# Antibody loop changes against a RelE/StbE toxin

The surface this antibody Fv covers on the RelE/StbE replicon stabilization toxin is mostly helical, with a short piece of strand and a loop beside it. Its side chains are a mix of hydrophobic and charged.

Target: MATYTIDFKASVEKDLRKVPKDRLPVILEKIEELAEVPLPSDSKKLSGAEHLYRVRVGDYRIIYEVVNKTNTVTIFYVRNRRSAYRGL

Starting Fv: VH: QVQLVQSGAEVKKPGASVKVSCKASGYTFTDHDIHWVRQAPGQGLEWMGYIKPNSGSASYHQNFKDRVTMTRDTSISTAYMELSRLRSDDTAVYYCARYGDSSLLRMVFAIWGQGTTVTVSS VL: DIVMSQSPSSLSASVGDRVTITCKSSQSSSISIVLSFTLAWYQQKPGKSPKLLIYWADTLASGVPDRFSGSGSGTDFTLTISSLQPEDFATYYCQQATLPSTFGQGTKLEIK

Folding the sequences together gives this model.
């Protein structure tokens, strides 16, 4: 079974710094799980965006791209549910 | 009160196997994954893998994948690490470790066993 | 695997000195963002298991004296002991906690 490479867009650091410290470990764990299973059962493809998906962790959404040709998951955003899809 | 207590020292010959135990107490054994970390003499710490005690599912570092088996017995709150086809460079102290209890201490080894010395010599 | 390189490998210092140990990641790309949130420091005395000092690069673990502090982000991290005490003789390890987790090679601190 191929393990995917996890990449991050530069803006994700700013997103993660806004997350309360007590919620970051669960978010990071979920991101790490995407390396093994890029499209878990709770993932949802985003309308109008090629290869963009989201998964939920509590009040947060992880928005990411899956490129199977290169076995890469790229994290685009980690956002609170109220603003998760803004600018998409 | 939370403790991980490991089995005693082992001396093995090359080609043999060793099985190290890690008995948990002071908490619900199935609530926390058990990780294994080793340390060769005078060297740093090397992560080997972990087991999820509830399911028995394990994940191993690539370097050990072919030789390591991690198991558990929930009836006695004990995790095991077995390393086969031992070589002299497997001589090390083997630790079991667990993450801390709070959400802030996830992914952080707050609880360690005392270590088990395994010596592999001809 | 992400390589964590510590500097120095060993040092000697006197009681009361300010001591700085550095830890640098082999990754300089987007993954370094995550290291700021998974970086931990451990103290290990001879014959003992490691003891957690710092997690999240800068957060002091419960029961750890406040002379210990952590800082850094991205790929470069620092453990500082502001006024060295005799009980601080030990080897110190940094760790990045994403799996596979990796540790620095260690820094042996001798008190003299």
């Amino acid at each position: 079974m191929a393990t995917y490479t996890i990449d991050f867009k530069a803006s994700v650091e700013k997103d993660l710094r806004k997350v309360p410290k007590d919620r970051l470990p669960v978010i990071l764990e979920k991101i790490e799980e995407l390396a093994e299973v890029p499209l878990p059962s709770d993932s949802k493809k985003l309308s109008g965006a090629e290869h963009l998906y989201r998964v939920r962790v509590g009040d947060y959404r992880i928005i990411y791209e899956v490129v199977n040709k290169t076995n890469t998951v790229t994290i685009f955003y980690v956002r609170n549910r109220r603003s998760a899809y803004r600018g998409l | 009160q939370v403790q991980l207590v490991q089995s005693g020292a082992e001396v093995k010959k090359p080609g043999a196997s060793v099985k190290v135990s890690c008995k948990a107490s002071g908490y619900t054994f199935t609530d926390h994954d058990i990780h294994w970390v080793r340390q060769a003499p005078g060297q740093g710490l090397e992560w080997m893998g972990y087991i999820k005690p509830n399911s028995g599912s394990a994940s191993y570092h690539q370097n050990f994948k072919d030789r390591v088996t991690m198991t558990r017995d929930t009836s006695i709150s004990t995790a095991y690490m077995e390393l086969s086809r031992l070589r002299s460079d497997d001589t090390a102290v083997y630790y079991c470790a667990r993450y801390g209890d709070s959400s802030l201490l996830r992914m952080v080894f707050a609880i360690w066993g005392q270590g088990t010395t395994v010596t592999v010599s001809s | 695997d992400i390589v964590m390189s510590q500097s120095p490998s060993s040092l000697s210092a006197s009681v009361g000195d300010r001591v700085t140990i550095t830890c640098k990641s082999s990754q300089s790309s987007s993954i370094s963002i995550v290291l700021s949130f998974t970086l931990a420091w451990y103290q290990q005395k001879p014959g003992k298991s490691p003891k957690l000092l710092i997690y999240w690069a800068d957060t002091l673990a419960s029961g750890v004296p406040d002379r210990f502090s952590g800082s850094g982000s991205g790929t470069d991290f620092t453990l500082t002991i502001s006024s060295l005490q005799p009980e601080d003789f030990a080897t110190y390890y940094c760790q990045q906690a994403t799996l596979p987790s990796t540790f620095g090679q260690g820094t042996k601190l001798e008190i003299k």

Nothing here has been assayed, so all structures and effects on binding are a model's predictions. HC and LC mark the antibody's heavy and light chains, each numbered sequentially rather than by an antibody scheme. Every mutant is built on the best design so far and compared with it. At first that is the starting Fv, which the model cannot place reliably on the toxin.

## HC R106N with LC D58F

HC R106N with LC D58F is predicted to bind worse than the start. The changes remove a positive charge from CDR-H3 and replace an acid in CDR-L2 with an aromatic ring. Neither design has a dependable pose, so contacts cannot explain the drop.

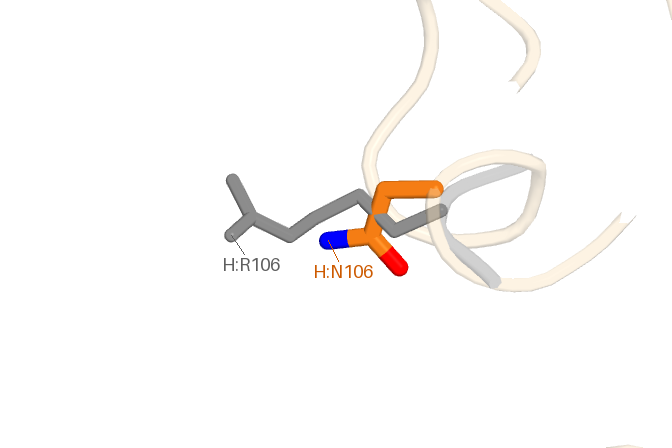
HC R106N, with the old binder laid onto the new pose, shows the old side chain in gray and the new in orange, while target residues, blue in these close-ups, are too distant to appear. These views use one predicted model apiece and draw its polar contacts as dashes; the discussion ignores those that don't recur across predictions.

## LC I31V/S36N/W56R

LC I31V/S36N/W56R leaves predicted binding about the same and is not kept. This mutant does settle onto the toxin: LC V31 rests against target F8, while LC N36 finds no consistent partner. LC R56 lies near target K21, where repulsion between positive charges may offset any benefit.

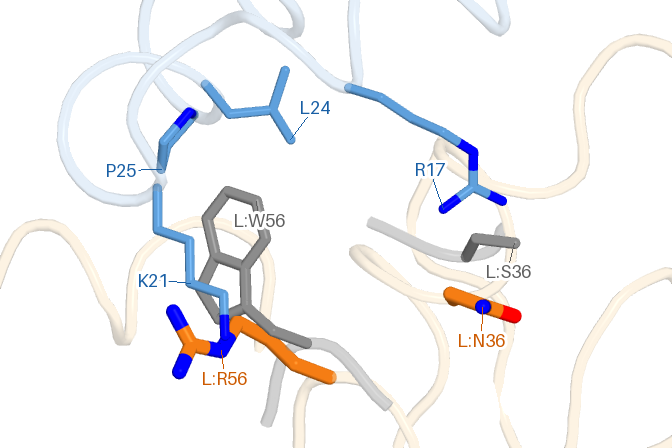
LC W56R and S36N are shown with target R17, K21, L24 and P25.

## LC S30N

With LC S30N, the Fv is expected to bind about as well as the start, which stays in place. Asparagine gives CDR-L1 a longer polar side chain with more hydrogen-bonding options, but the pose remains too uncertain to assign it a partner.

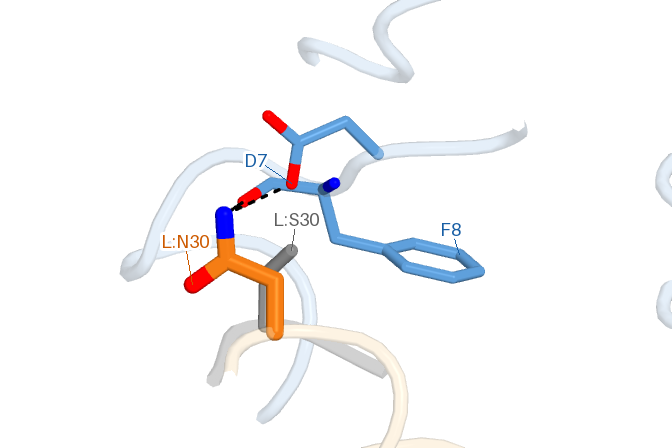
LC S30N appears beside target D7 and F8.

## HC L104E with LC S30V/F37Y

HC L104E with LC S30V/F37Y makes no appreciable difference in silico and is set aside. CDR-H3 gains an acid, while CDR-L1 gains a small hydrophobic residue and a hydroxyl on its aromatic ring. No reliable binding arrangement emerges.

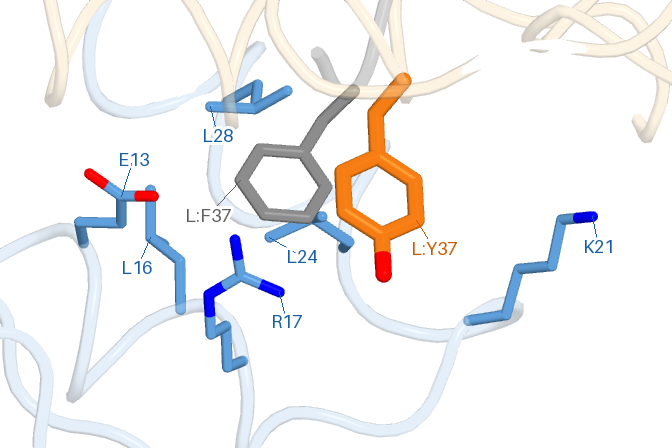
LC F37Y is drawn with target E13, L16, R17, K21, L24 and L28.

## HC L104P with LC I33A/F37N

Combining HC L104P with LC I33A/F37N is predicted to impair binding. Three sizeable hydrophobic side chains go at once, and proline restricts the CDR-H3 backbone. Either effect could matter, but there are no trustworthy contacts to decide between them.

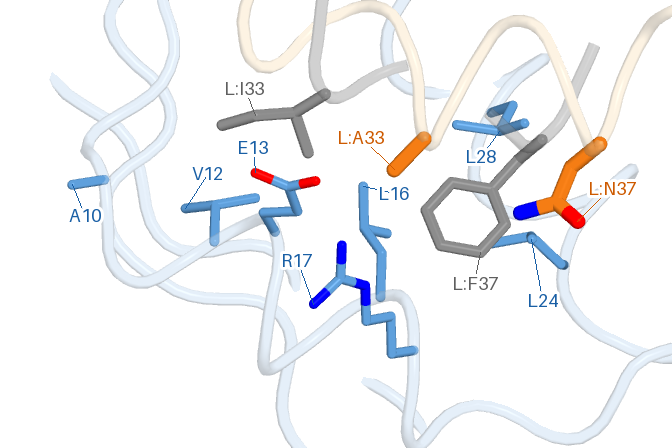
LC F37N and I33A are shown among target residues including E13, L16, L24 and L28.

## HC R106P with LC S36F

The HC R106P plus LC S36F mutant underperforms the start in silico. CDR-H3 again loses its arginine, this time to a rigid proline, and CDR-L1 takes on a bulky ring. With the pose unresolved, the cost cannot be assigned to either change.

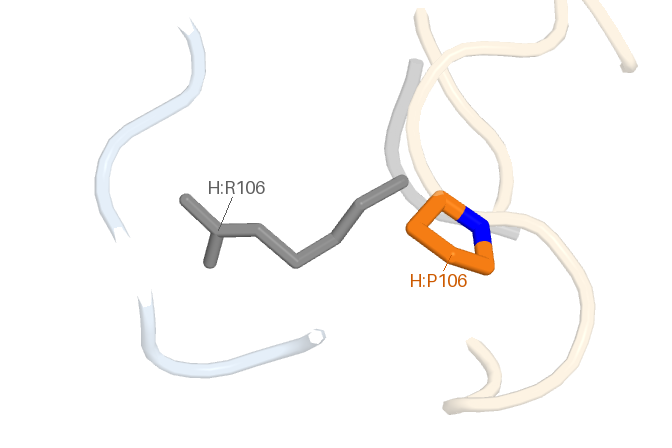
HC R106P is shown with the old binder laid onto the new pose and no target residue near enough to draw.

## LC V34L

LC V34L is predicted to bind much like the start and is not carried forward. The complex now takes a defined shape, with the longer CDR-L1 side chain reaching target F8 and L28. Leucine suits those nonpolar neighbors, but a plausible contact does not guarantee a predicted gain.

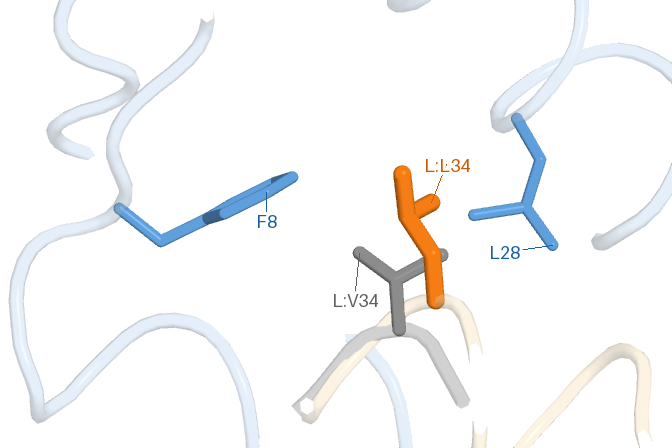
LC V34L appears with target F8 and L28.

## LC I33A/S36N/F37N

Predicted binding is essentially unchanged by LC I33A/S36N/F37N, so the start remains the best design so far. CDR-L1 becomes less hydrophobic, and its placement stays uncertain. LC I33A/F37N fares worse alongside HC L104P, which hints that the proline is unhelpful, although LC S36N also differs between these mutants.

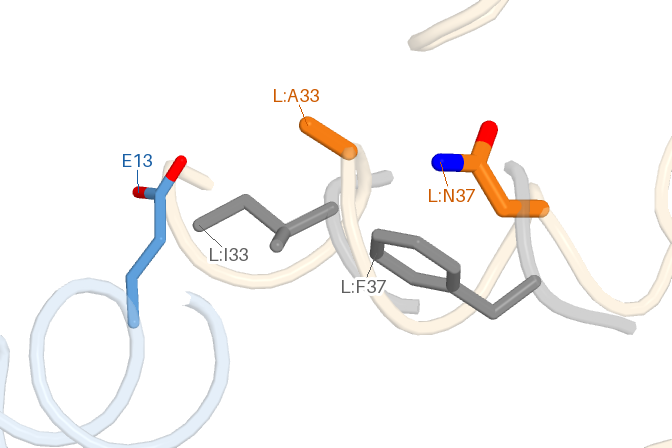
LC I33A and F37N are drawn with target E13, the old binder laid onto the new pose.

## HC R106V with LC V34L/D58E

HC R106V with LC V34L/D58E is expected to be a weaker binder. The defined pose seen with LC V34L alone is absent, which casts suspicion on the other two changes. Replacing HC R106 with asparagine, proline or valine accompanies a predicted loss each time, suggesting that arginine is useful here, though it is never changed alone.

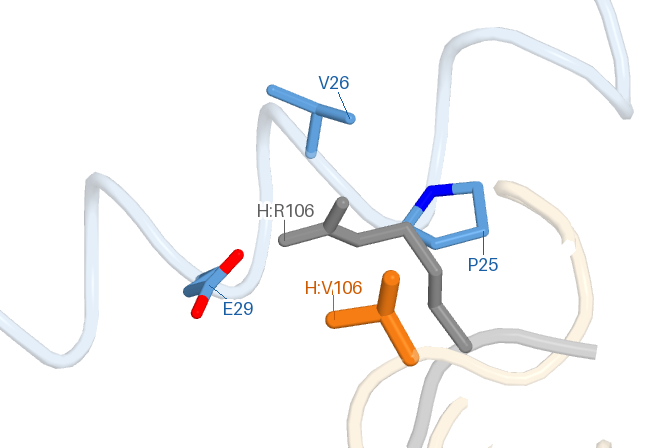
HC R106V is shown near target P25, V26 and E29.

## HC S103N with LC F37I

HC S103N with LC F37I outperforms the start in silico and becomes the best design so far. The Fv now has a credible position on the toxin, with HC N103 in CDR-H3 against target D22 and LC I37 in CDR-L1 against target L24 and L28. A compact, branched side chain may fit those leucines better than a phenyl ring does, but the two changes share the credit.

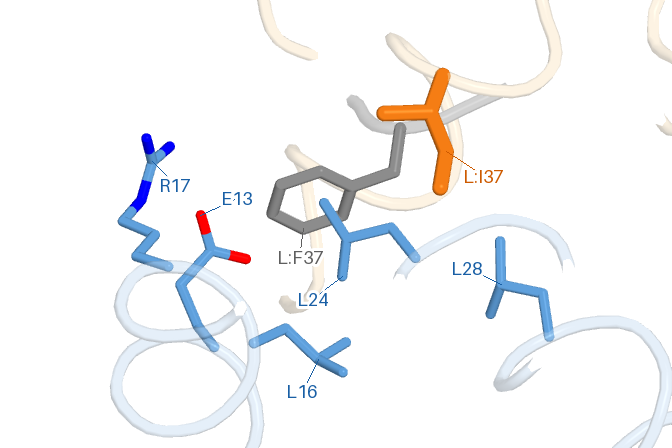
LC F37I is drawn with target E13, L16, R17, L24 and L28.

## LC I31N/I37Y

On this new background, LC I31N/I37Y is predicted to bind worse. LC I31 lies against target F8, V12 and E13, whereas asparagine instead hydrogen-bonds to target D7 and the backbone of target F8. LC Y37 keeps both leucine contacts and adds target L16, and LC V34 now touches target F8.

Meanwhile, LC S32 loses its backbone and side-chain hydrogen bonds to target E13 and its bond to target R17. The loop seems to trade a useful polar anchor for less valuable contacts.

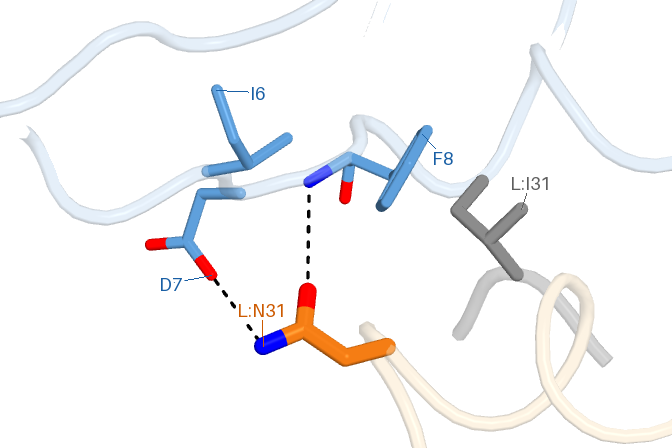
LC I31N appears with target I6, D7 and F8, the old binder laid onto the new pose.

## HC N103W/M107V with LC S32K

HC N103W/M107V with LC S32K is expected to be a far weaker binder. Beforehand, HC N103 touches target D22, HC M107 lies across target L28 and E29, and LC S32 hydrogen-bonds to target E13 and R17. Afterward, the model can no longer place the Fv with confidence. Tryptophan may crowd its site, valine may lack methionine's reach, and lysine may be too long or be repelled by target R17, but these possibilities cannot be separated.

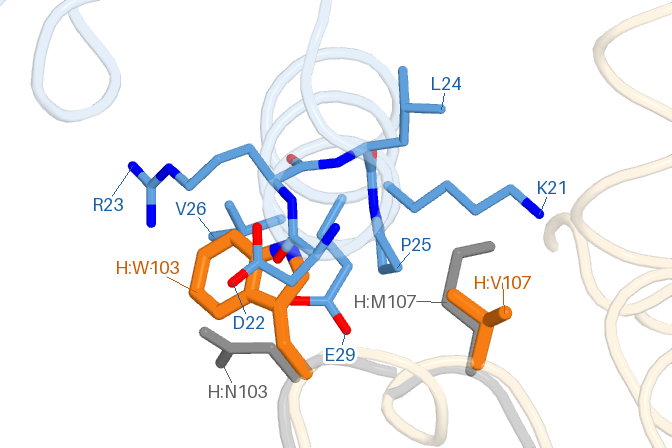
HC N103W and M107V are shown with target K21 through V26 and E29, the mutant laid onto the earlier design's pose.

## LC T98F

LC T98F is predicted to improve binding by a large margin and is carried forward. Threonine at this CDR-L3 position only grazes target E32. Phenylalanine reaches target I6 and F8 on the strand as well as target L28, I31 and E32 on the helix, and HC M107 picks up target P25.

Because this is a single change, the gain belongs to it. The likely reason is that the ring fills a hydrophobic hollow between strand and helix that threonine is too small and polar to occupy.

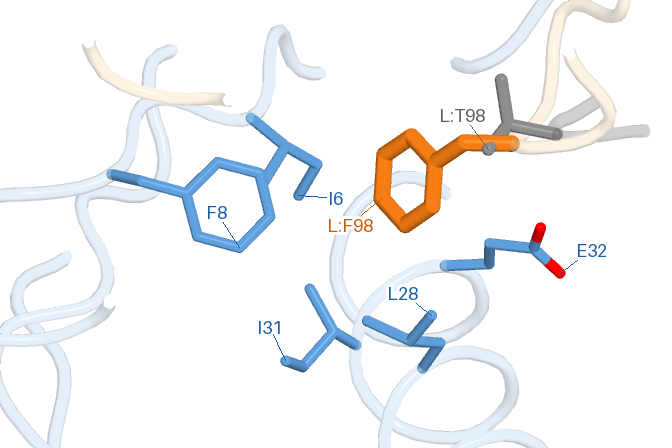
LC T98F is drawn with target I6, F8, L28, I31 and E32.

## HC L104Q with LC L99Y

HC L104Q with LC L99Y comes out level with the best design so far in silico and is not kept. LC Y99 preserves leucine's contact and backbone hydrogen bond with target E32, adds target T3 and A35, and hydrogen-bonds to target E36. HC Q104, however, gives up leucine's contacts with target K21 and D22.

Nearby, HC N103 leaves target D22, and LC W56 shifts onto it from target L24 and P25. HC K52 meets target E33, and LC I33 meets target L24. The gains and losses appear to cancel.

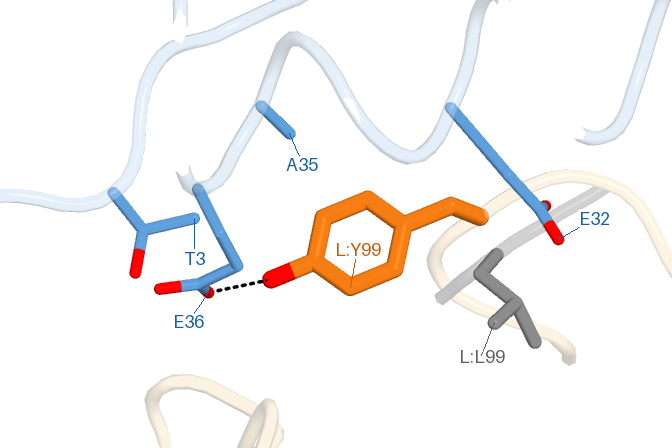
LC L99Y appears with target T3, E32, A35 and E36.

## HC N103S with LC S30N/I37T

HC N103S with LC S30N/I37T is predicted to bind better, and all three changes are kept. Where LC S30 only brushes target F8, asparagine hydrogen-bonds to that residue's backbone and lies along target F8, K9 and A10. LC T37 retains target L28 but releases target L24, which LC I33 takes up in place of target R17. The restored HC S103 still touches target D22, although HC L104 no longer does.

The new hydrogen bond is a tempting explanation, but LC S30N alone is neutral in the starting Fv. Any benefit it brings probably depends on the loop already being well seated.

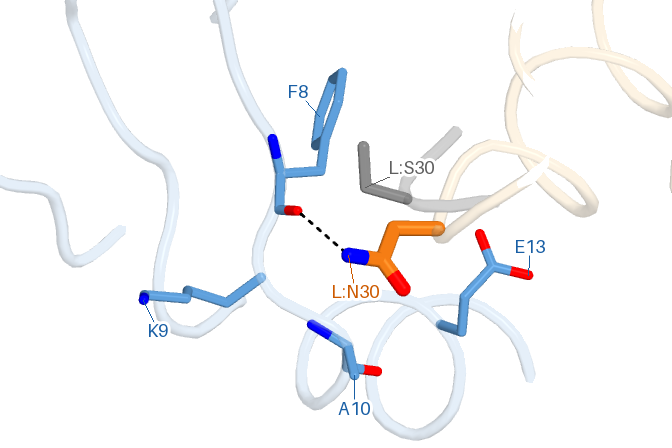
LC S30N is shown with target F8, K9, A10 and E13.

## LC T37W

LC T37W underperforms the best design so far in silico. Tryptophan contacts target L16 and L24 instead of threonine's partner, target L28, and LC I33 moves from target L24 back to target R17. LC S32 gains a hydrogen bond to target E13. In CDR-H3, HC L104 shifts from target K21 to D22, a contact HC S103 loses. The large ring probably pushes its neighbors out of a better arrangement.

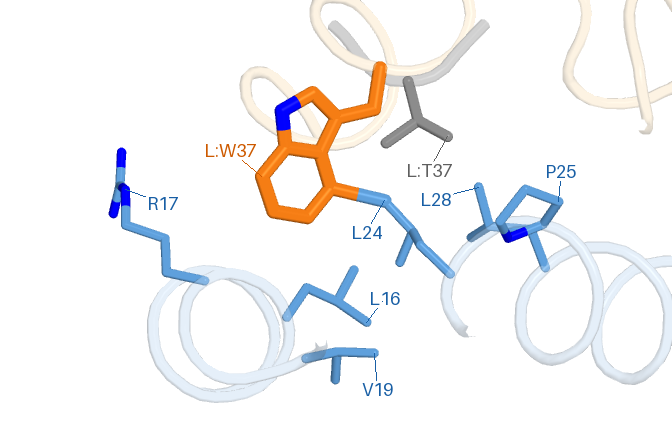
LC T37W is drawn with target L16, R17, V19, L24, P25 and L28.

## HC Y50V/S59K

HC Y50V/S59K has little effect on predicted binding and is not adopted. Both positions are in CDR-H2, where neither tyrosine nor valine at HC 50 consistently touches the toxin. HC S59 hydrogen-bonds to target E36, while lysine stays against that residue but bonds to the backbone of target E32. This looks like an even exchange, with no salt bridge appearing despite the nearby acids.

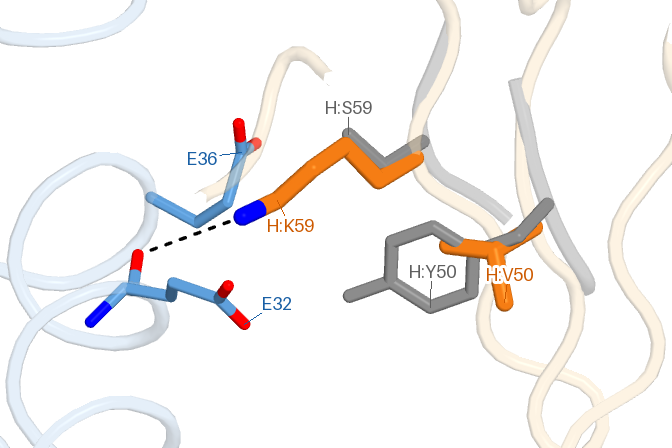
HC S59K and Y50V appear with target E32 and E36.

## The best design overall

The best design comes from the HC N103S with LC S30N/I37T mutant. Its net difference from the start is LC S30N/F37T/T98F, since HC 103 returns to serine. It has a confidently modelled interface and is predicted to bind far better than the start.

Final Fv: VH: QVQLVQSGAEVKKPGASVKVSCKASGYTFTDHDIHWVRQAPGQGLEWMGYIKPNSGSASYHQNFKDRVTMTRDTSISTAYMELSRLRSDDTAVYYCARYGDSSLLRMVFAIWGQGTTVTVSS VL: DIVMSQSPSSLSASVGDRVTITCKSSQSSNISIVLSTTLAWYQQKPGKSPKLLIYWADTLASGVPDRFSGSGSGTDFTLTISSLQPEDFATYYCQQAFLPSTFGQGTKLEIK

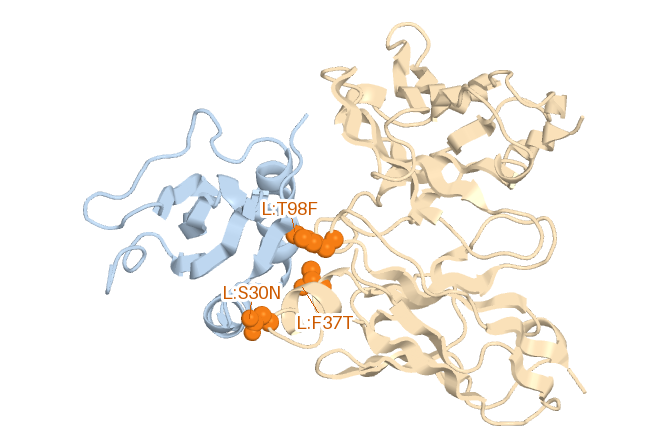
The whole final complex shows the target in pale blue and the binder in pale orange, with side chains that differ from the start as orange spheres.

## What this target wants from a binder

The predictions most clearly favor a large hydrophobic side chain, here phenylalanine, at LC 98, facing target I6, F8, L28 and I31. At LC 37 they lean toward compact, branched threonine or isoleucine. The rest of CDR-L1 mixes packing with hydrogen bonds: LC N30 bonds to the target F8 backbone, hydrophobic LC I31, I33 and V34 cover target F8, L16 and L24, and the backbone of LC 31 to 33 holds target E13.

Along the helical face, the favored design pairs positive HC R106 and K52 with target E29 and E33, respectively. HC M107 and LC W56 supply nonpolar surface around target P25, while HC S59 and the LC L99 backbone hydrogen-bond to target E36 and E32. These roles rest on modelled contacts rather than isolated changes.

The predictions argue against tryptophan at LC 37 and, less directly, against replacing HC R106, disturbing the hold on target E13, or changing several contact residues drastically at once. They reward added bulk where the toxin appears to have room for it and the neighboring contacts survive.